Mutations in a minibinder against an SCP-2 sterol transfer family protein

The target was an SCP-2 sterol transfer family protein from unclassified bacteria.

Target sequence: MAVTCAEIFARMPEQFDAEVAGDWDAKVAYKIEGEGGGNWAMTVSNGSCSVAQGEVDDATATIITDCETWVGIAEGSVEPTTAFMTGKIRIEGNMADVMKAQKVIKRADA

Starting binder sequence: SEEAERYRRLGEEQWRLFEEFAERVPRDSAAFRAMQRVASEGPPRDAAAAERNVRRLREALAQ

Backbone model:
């Protein structure tokens, strides 16, 4: 059974590492283009993580990609570095929040 | 190919440097703005551009 983007986003709070997050607070938007896509936002506050579907206007960073790439990153079959260098993900806004978001959500192969 | 492998290694170093900026450099600093400018330009086109990006990031960290 194929994993969908929506399932990946729904599971993100379960994969959140509060120890790595520390006192970091942020909202990161995800714009997933193409089939199976949509808009999600991850909110990290007070050592907790939640993910909601929808557009937001208060994110400090936005990650733009497609569903296949995002599922691959989450499952460990696509490295984020490779996706960035080949244009499969685009990043707008605060790069530090993107780097931290990557660190606080554990990938399946870790 | 050797150039593709060089591009890959330089891309990994660029990504690692982004992580270092995020962890160590104040967000209101000139160094951070320099990193943000590299990031906003998107991925480098080839290994030579990637090498220039790594150099830019390292120079900004040294300030």
């Amino acid at each position: 059974m194929a994993v969908t983007c929506a399932e990946i986003f729904a599971r993100m709070p379960e994969q959140f590492d509060a120890e790595v997050a520390g006192d970091w607070d942020a909202k990161v938007a995800y714009k997933i283009e193409g089939e199976g896509g949509g808009n999600w936002a991850m909110t990290v506050s007070n050592g907790s993580c939640s993910v909601a579907q929808g557009e937001v206007d208060d994110a400090t960073a936005t990650i733009i990609t497609d569903c296949e790439t995002w599922v691959g990153i989450a499952e460990g079959s696509v490295e984020p570095t490779t996706a960035f260098m080949t244009g499969k993900i685009r990043i707008e806004g605060n790069m530090a929040d993107v780097m931290k978001a990557q660190k606080v959500i554990k990938r399946a192969d870790a | 190919s050797e150039e593709a492998e060089r591009y890959r290694r330089l891309g990994e170093e660029q990504w690692r440097l982004f992580e270092e900026f995020a962890e160590r450099v104040p967000r209101d600093s000139a160094a951070f703005r320099a990193m943000q400018r590299v990031a906003s330009e998107g991925p480098p086109r080839d290994a030579a551009a990637a090498e220039r990006n790594v150099r830019r990031l390292r120079e900004a960290l040294a300030q």

All structures and changes in binding were predicted by computation, and none was confirmed by measurement.

What the binder mutation P43I produced was much weaker predicted binding. P43 lay in a loop, against the target's F84 and M85, and isoleucine touched the same two residues, so the contacts did not explain the loss. Proline restricts the backbone as no other residue does, and it may have held this loop in a shape that suited the target.

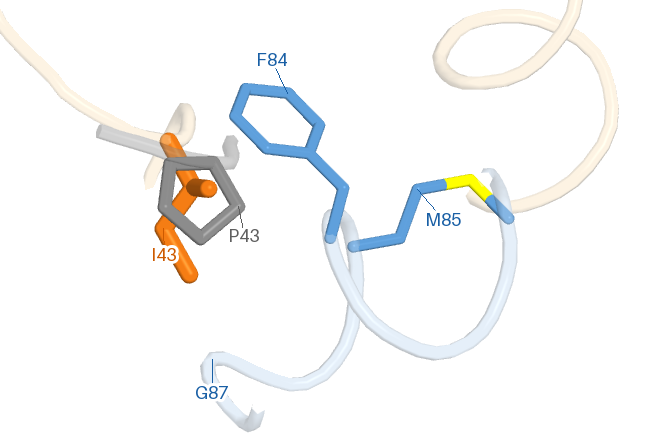
P43I near the target's F84, M85 and G87, with the old side chain in gray, the new one in orange and target residues in blue. Throughout, dashed lines are the polar contacts of just the one model drawn; the description keeps to bonds found in a majority of the models.

Taken on its own, A22M appeared in the predictions to disfavor binding strongly. A22, in the binder's first helix, sat against the target's A96 and M99. With methionine there, the binder could not be placed reliably on the target. An alanine at an interface can mark a spot where two surfaces approach closely, and the longer side chain probably lacked room.

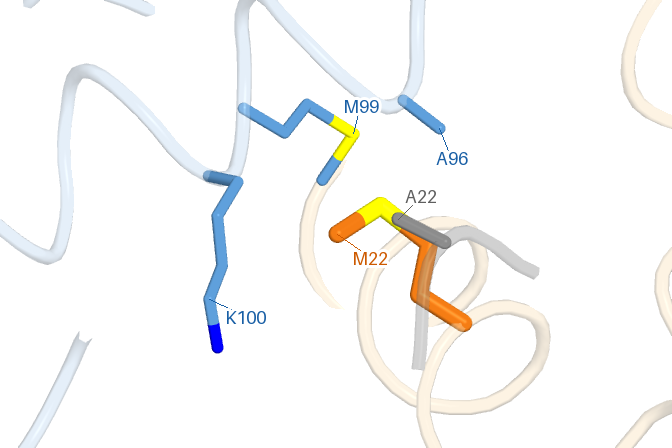
A22M beside the target's A96, M99 and K100.

Mutant A34F was predicted to be strongly affinity-lowering. Neither residue at this position in the second helix made lasting contact with the target, but other contacts shifted. The binder's W15 lost its hold on the target's Q102, hydrogen bond included, and its E19 left the target's K103, while its E12 reached the target's T81. The bulky ring may have disturbed the arrangement of the binder's helices, altering the interface indirectly.

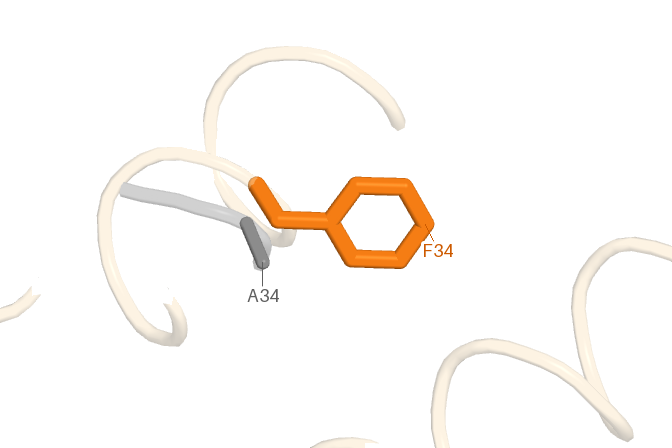
A34F, with no target residue close enough to be drawn.

Predicted affinity for the target after Q36P was greatly reduced. From the second helix, Q36 had made hydrogen bonds to the target's backbone at G93 and M95, and the mutant gave no dependable model of the complex. Proline has no side-chain amide to make those bonds, and it also interrupts the hydrogen bonding within a helix. Either effect could have been responsible.

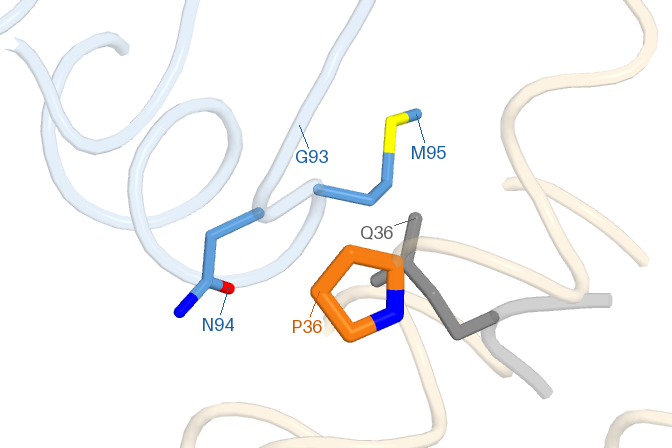
Q36P beside the target's G93, N94 and M95.

W15Y produced a large drop in modelled binding. W15, in the first helix, lay against the target's P80, T81, F84, I91, M99 and Q102, and formed a hydrogen bond with Q102. Tyrosine kept only the contacts with T81 and M99, and the binder's E19 also lost its hydrogen bond to Q102. Although tyrosine is aromatic too, its single ring apparently could not fill this largely hydrophobic site as the fused rings of tryptophan had.

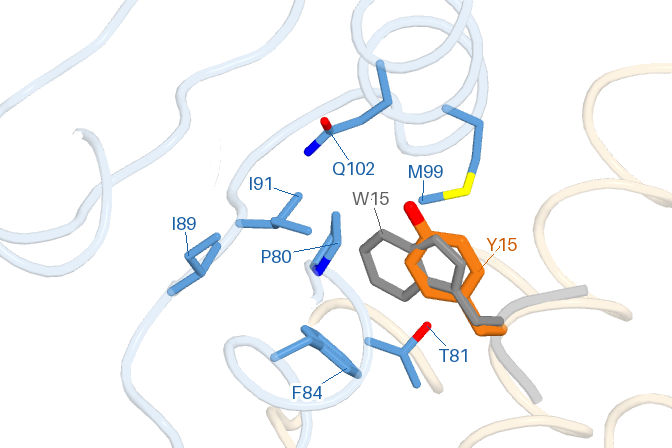
W15Y among the target's P80, T81, F84, I89, I91, M99 and Q102.

By itself, R52E appeared roughly binding-neutral in the predictions, and the parent sequence was kept. Position 52 lay in the third helix, where neither arginine nor glutamate engaged the target consistently. Reversing a charge is a drastic chemical change, but away from the interface it evidently mattered little.

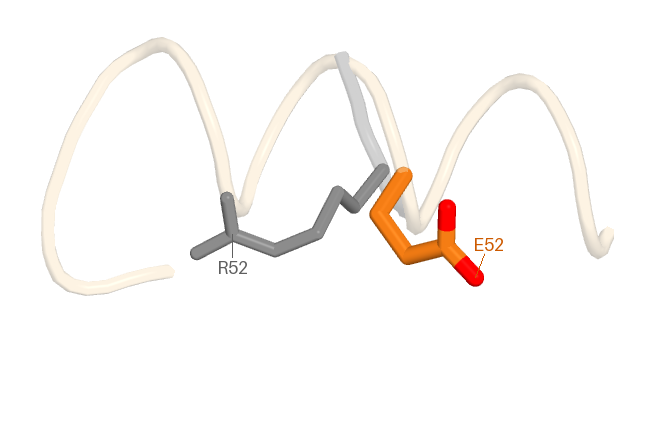
R52E, with no target residue near enough to be shown.

Mutant R27F was computed to lower affinity sharply. R27, in the loop after the first helix, had formed a salt bridge with the target's D97. With phenylalanine, the position of the binder on the target became uncertain, so no new contacts could be trusted. One possible reading is that a rigid, hydrophobic ring was a poor match for this polar part of the surface.

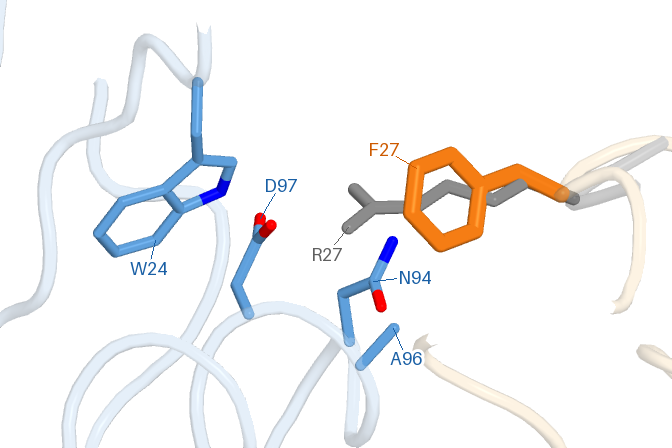
R27F, with the mutant laid onto the parent's pose, near the target's W24, N94, A96 and D97.

After F18I, predicted affinity for the target was much lower. F18 projected from the first helix into a hydrophobic patch formed by the target's F84, M95 and M99, and no convincing bound arrangement emerged for the mutant. Isoleucine is also hydrophobic, but it is smaller and branched, and it probably could not replace the broad, flat face that phenylalanine offered to these side chains.

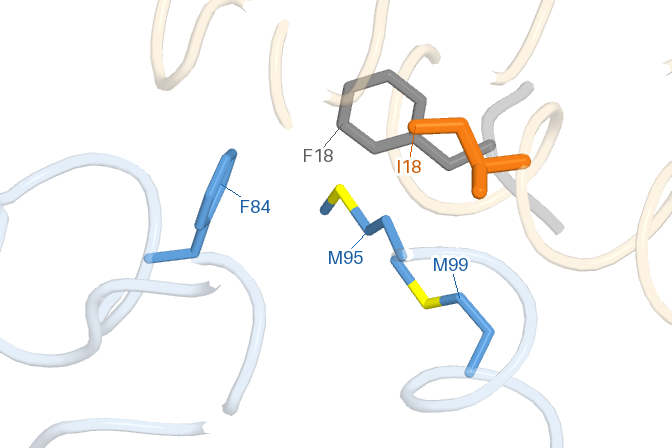
F18I beside the target's F84, M95 and M99.

What W15I produced was far weaker computed binding. The tryptophan had spanned the target's site from P80 and F84 across to M99 and Q102, whereas the isoleucine mutant could not be docked with any certainty. Isoleucine lacks both the large ring system and the ring NH that can donate a hydrogen bond. Together with the tyrosine result, this suggested that the site depended on the size and shape of tryptophan.

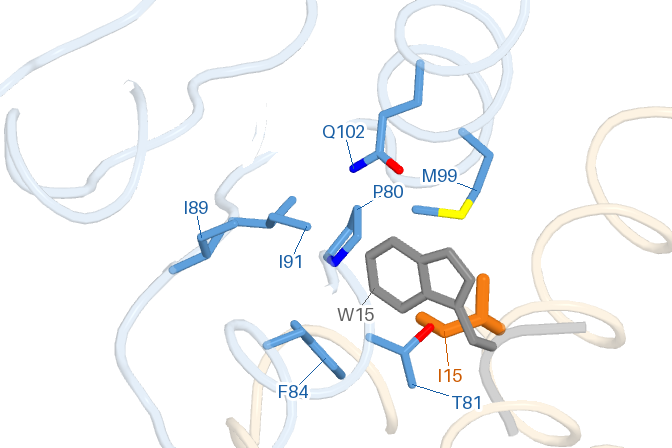
W15I among the target's P80, T81, F84, I89, I91, M99 and Q102.

Taken alone, Y7L was predicted to disfavor binding. Y7, early in the first helix, rested against the target's M85 and formed a hydrogen bond with its backbone. Leucine still touched M85 but could not make that bond, and the binder's E19 lost contact with the target's K103. Methionine interacts well with aromatic rings, so the smaller, aliphatic leucine may have been a poorer partner for it.

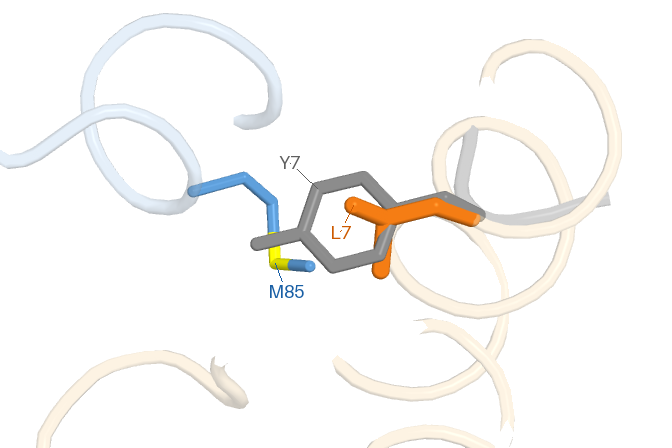
Y7L beside the target's M85.

Mutant A39P came out of the calculations as affinity-lowering. A39, in the second helix, touched the target's M95, and so did the proline. Around it, the binder's M35 lost contact with M95 and its P43 with the target's F84, while its W15 gained a contact with M95. Proline may have distorted the helix enough to displace the neighbors on either side.

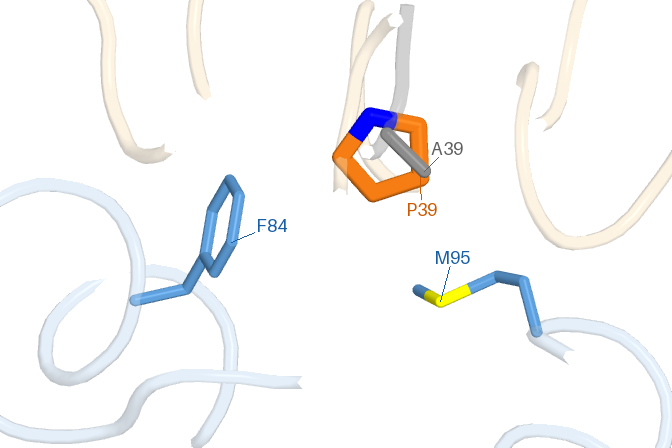
A39P near the target's F84 and M95.

Predicted affinity for the target after R27E was greatly improved, and this mutant became the parent sequence. The salt bridge from the binder's R27 to the target's D97 gave way to a hydrogen bond from E27 to the target's N94, and the binder's A22 gained a contact with the target's K100. The new carboxylate lay near D97, where like charges should repel, so the contacts only partly explained the gain. The salt bridge was evidently dispensable, and a shorter polar side chain able to reach N94 may have let the loop settle better.

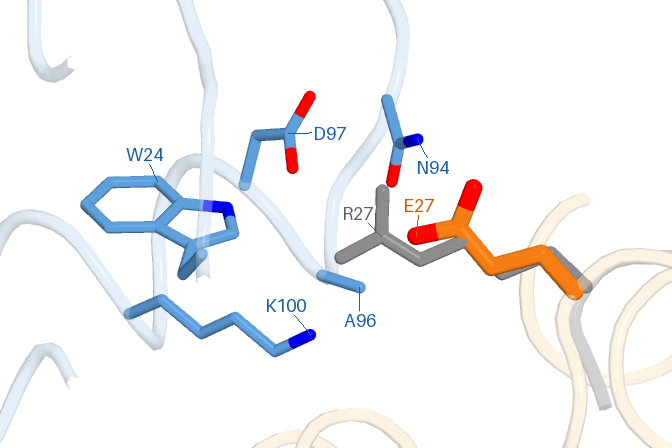
R27E near the target's W24, N94, A96, D97 and K100.

A39R, made on the new parent sequence carrying E27, produced much weaker predicted binding. The alanine had fitted against the target's M95, but with arginine the modelling found no trustworthy way to seat the binder. A long, charged side chain was probably hard to accommodate against that methionine. Considered alongside A39P, this pointed to a need for a small residue that is comfortable in a helix.

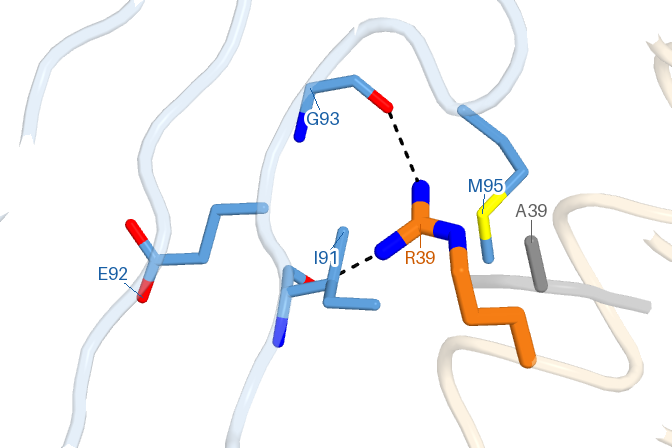
A39R near the target's I91, E92, G93 and M95.

On its own, Y7W appeared in the predictions to favor binding, and it joined E27 in the parent sequence. Tryptophan kept the contact with the target's M85 but gave up the hydrogen bond that tyrosine had made to its backbone. Leucine had lost that same bond and fared worse than tyrosine, so the bond alone could not account for both outcomes. A broad aromatic surface against M85 was the likelier preference at this position.

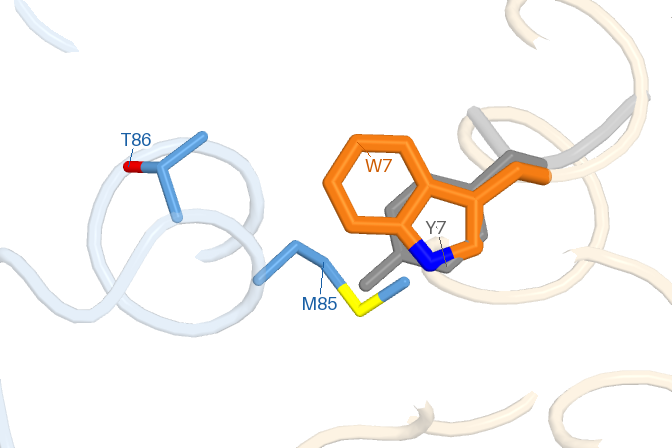
Y7W beside the target's M85 and T86.

Mutant P43F, built on the parent sequence with W7 and E27, was predicted to be markedly affinity-lowering. Phenylalanine met the target's F84 and M85 as proline had, and the binder's R8 gained a contact with M85. However, the binder's P44 came away from M85, its E19 left the target's M99, and its W15 lost the hydrogen bond to the target's Q102. A larger residue in a less constrained loop may have shifted the whole binder.

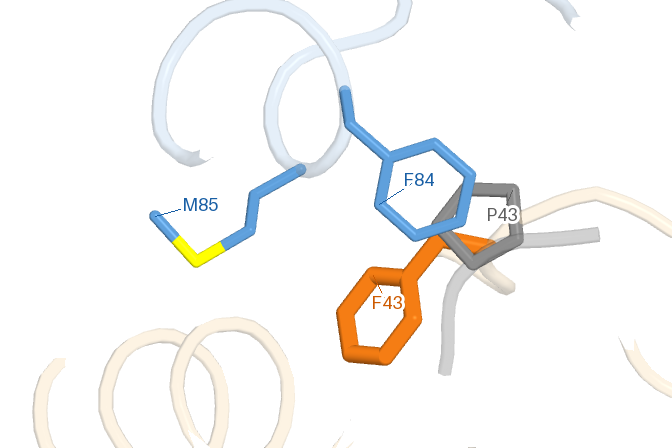
P43F beside the target's F84 and M85.

Computed affinity for the target after F18L was greatly reduced. In this parent sequence F18 touched the target's M95 and M99. Leucine reached both, and the only contact lost was between the binder's E19 and M99, a small change for so large an effect. As with isoleucine, an aliphatic side chain probably filled the space by the methionines less well than an aromatic ring.

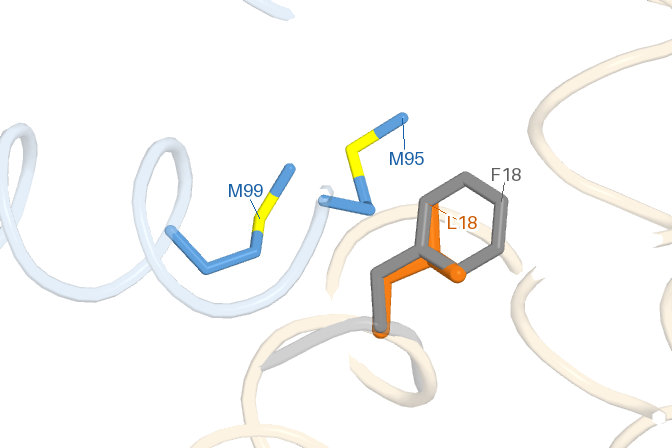
F18L beside the target's M95 and M99.

What P43M produced was a steep fall in predicted binding. Proline had rested on the target's F84 and M85, while the methionine mutant yielded no credible bound structure. Branched, aromatic and flexible hydrophobic replacements had all fared badly here, which supported the inference that proline's compact ring and backbone restraint mattered more than hydrophobicity alone.

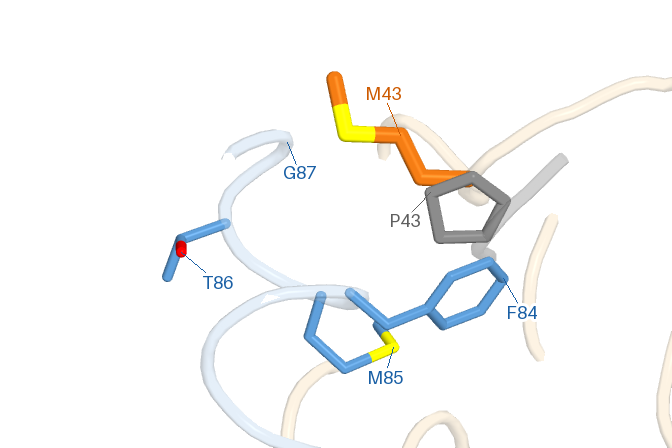
P43M near the target's F84, M85, T86 and G87.

The best design overall carried Y7W and R27E. It was predicted to bind much better than the starting sequence, and its interface was modelled with confidence.

Final binder sequence: SEEAERWRRLGEEQWRLFEEFAERVPEDSAAFRAMQRVASEGPPRDAAAAERNVRRLREALAQ

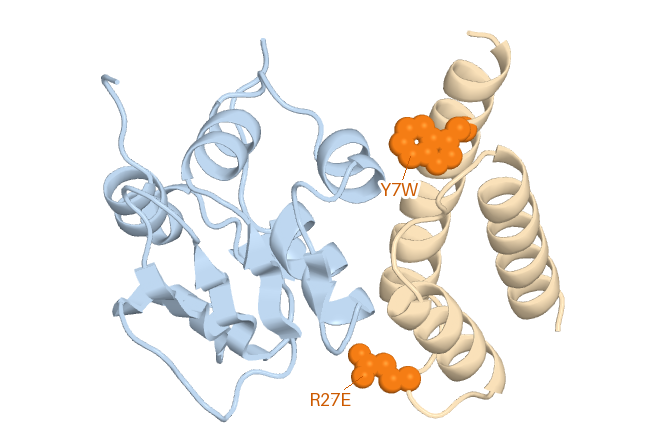
The final complex, with the target in pale blue, the binder in pale orange and the side chains that differ from the start as orange spheres.

For this target, the predictions favored aromatic side chains along the binder's first helix: tryptophan at 7 against the target's M85, tryptophan at 15 in the site lined by P80, T81, F84, I91, M99 and Q102, and phenylalanine at 18 against M95 and M99. They favored alanine at binder positions 22 and 39, facing the target's A96 and M99 and its M95 respectively, and proline at 43 beside its F84 and M85. Among polar residues, they favored glutamate at 27, bonded to the target's N94, and glutamine at 36, bonded to its backbone at G93 and M95, although only proline was tried in place of that glutamine.

The final model also placed the binder's E12 against the target's T81, F32 against A96, M35 against M95 and P44 against M85. The binder's E19 made a hydrogen bond to the target's Q102, and its E23 a salt bridge with K103. None of these binder positions was mutated, so their preferences remained open.

The predictions argued against smaller side chains at binder positions 7, 15 and 18, long ones at 22 and 39, and phenylalanine at 27. They also disfavored introducing proline at 36 or 39, replacing it at 43, and adding bulk at 34, even though that position made no lasting contact with the target.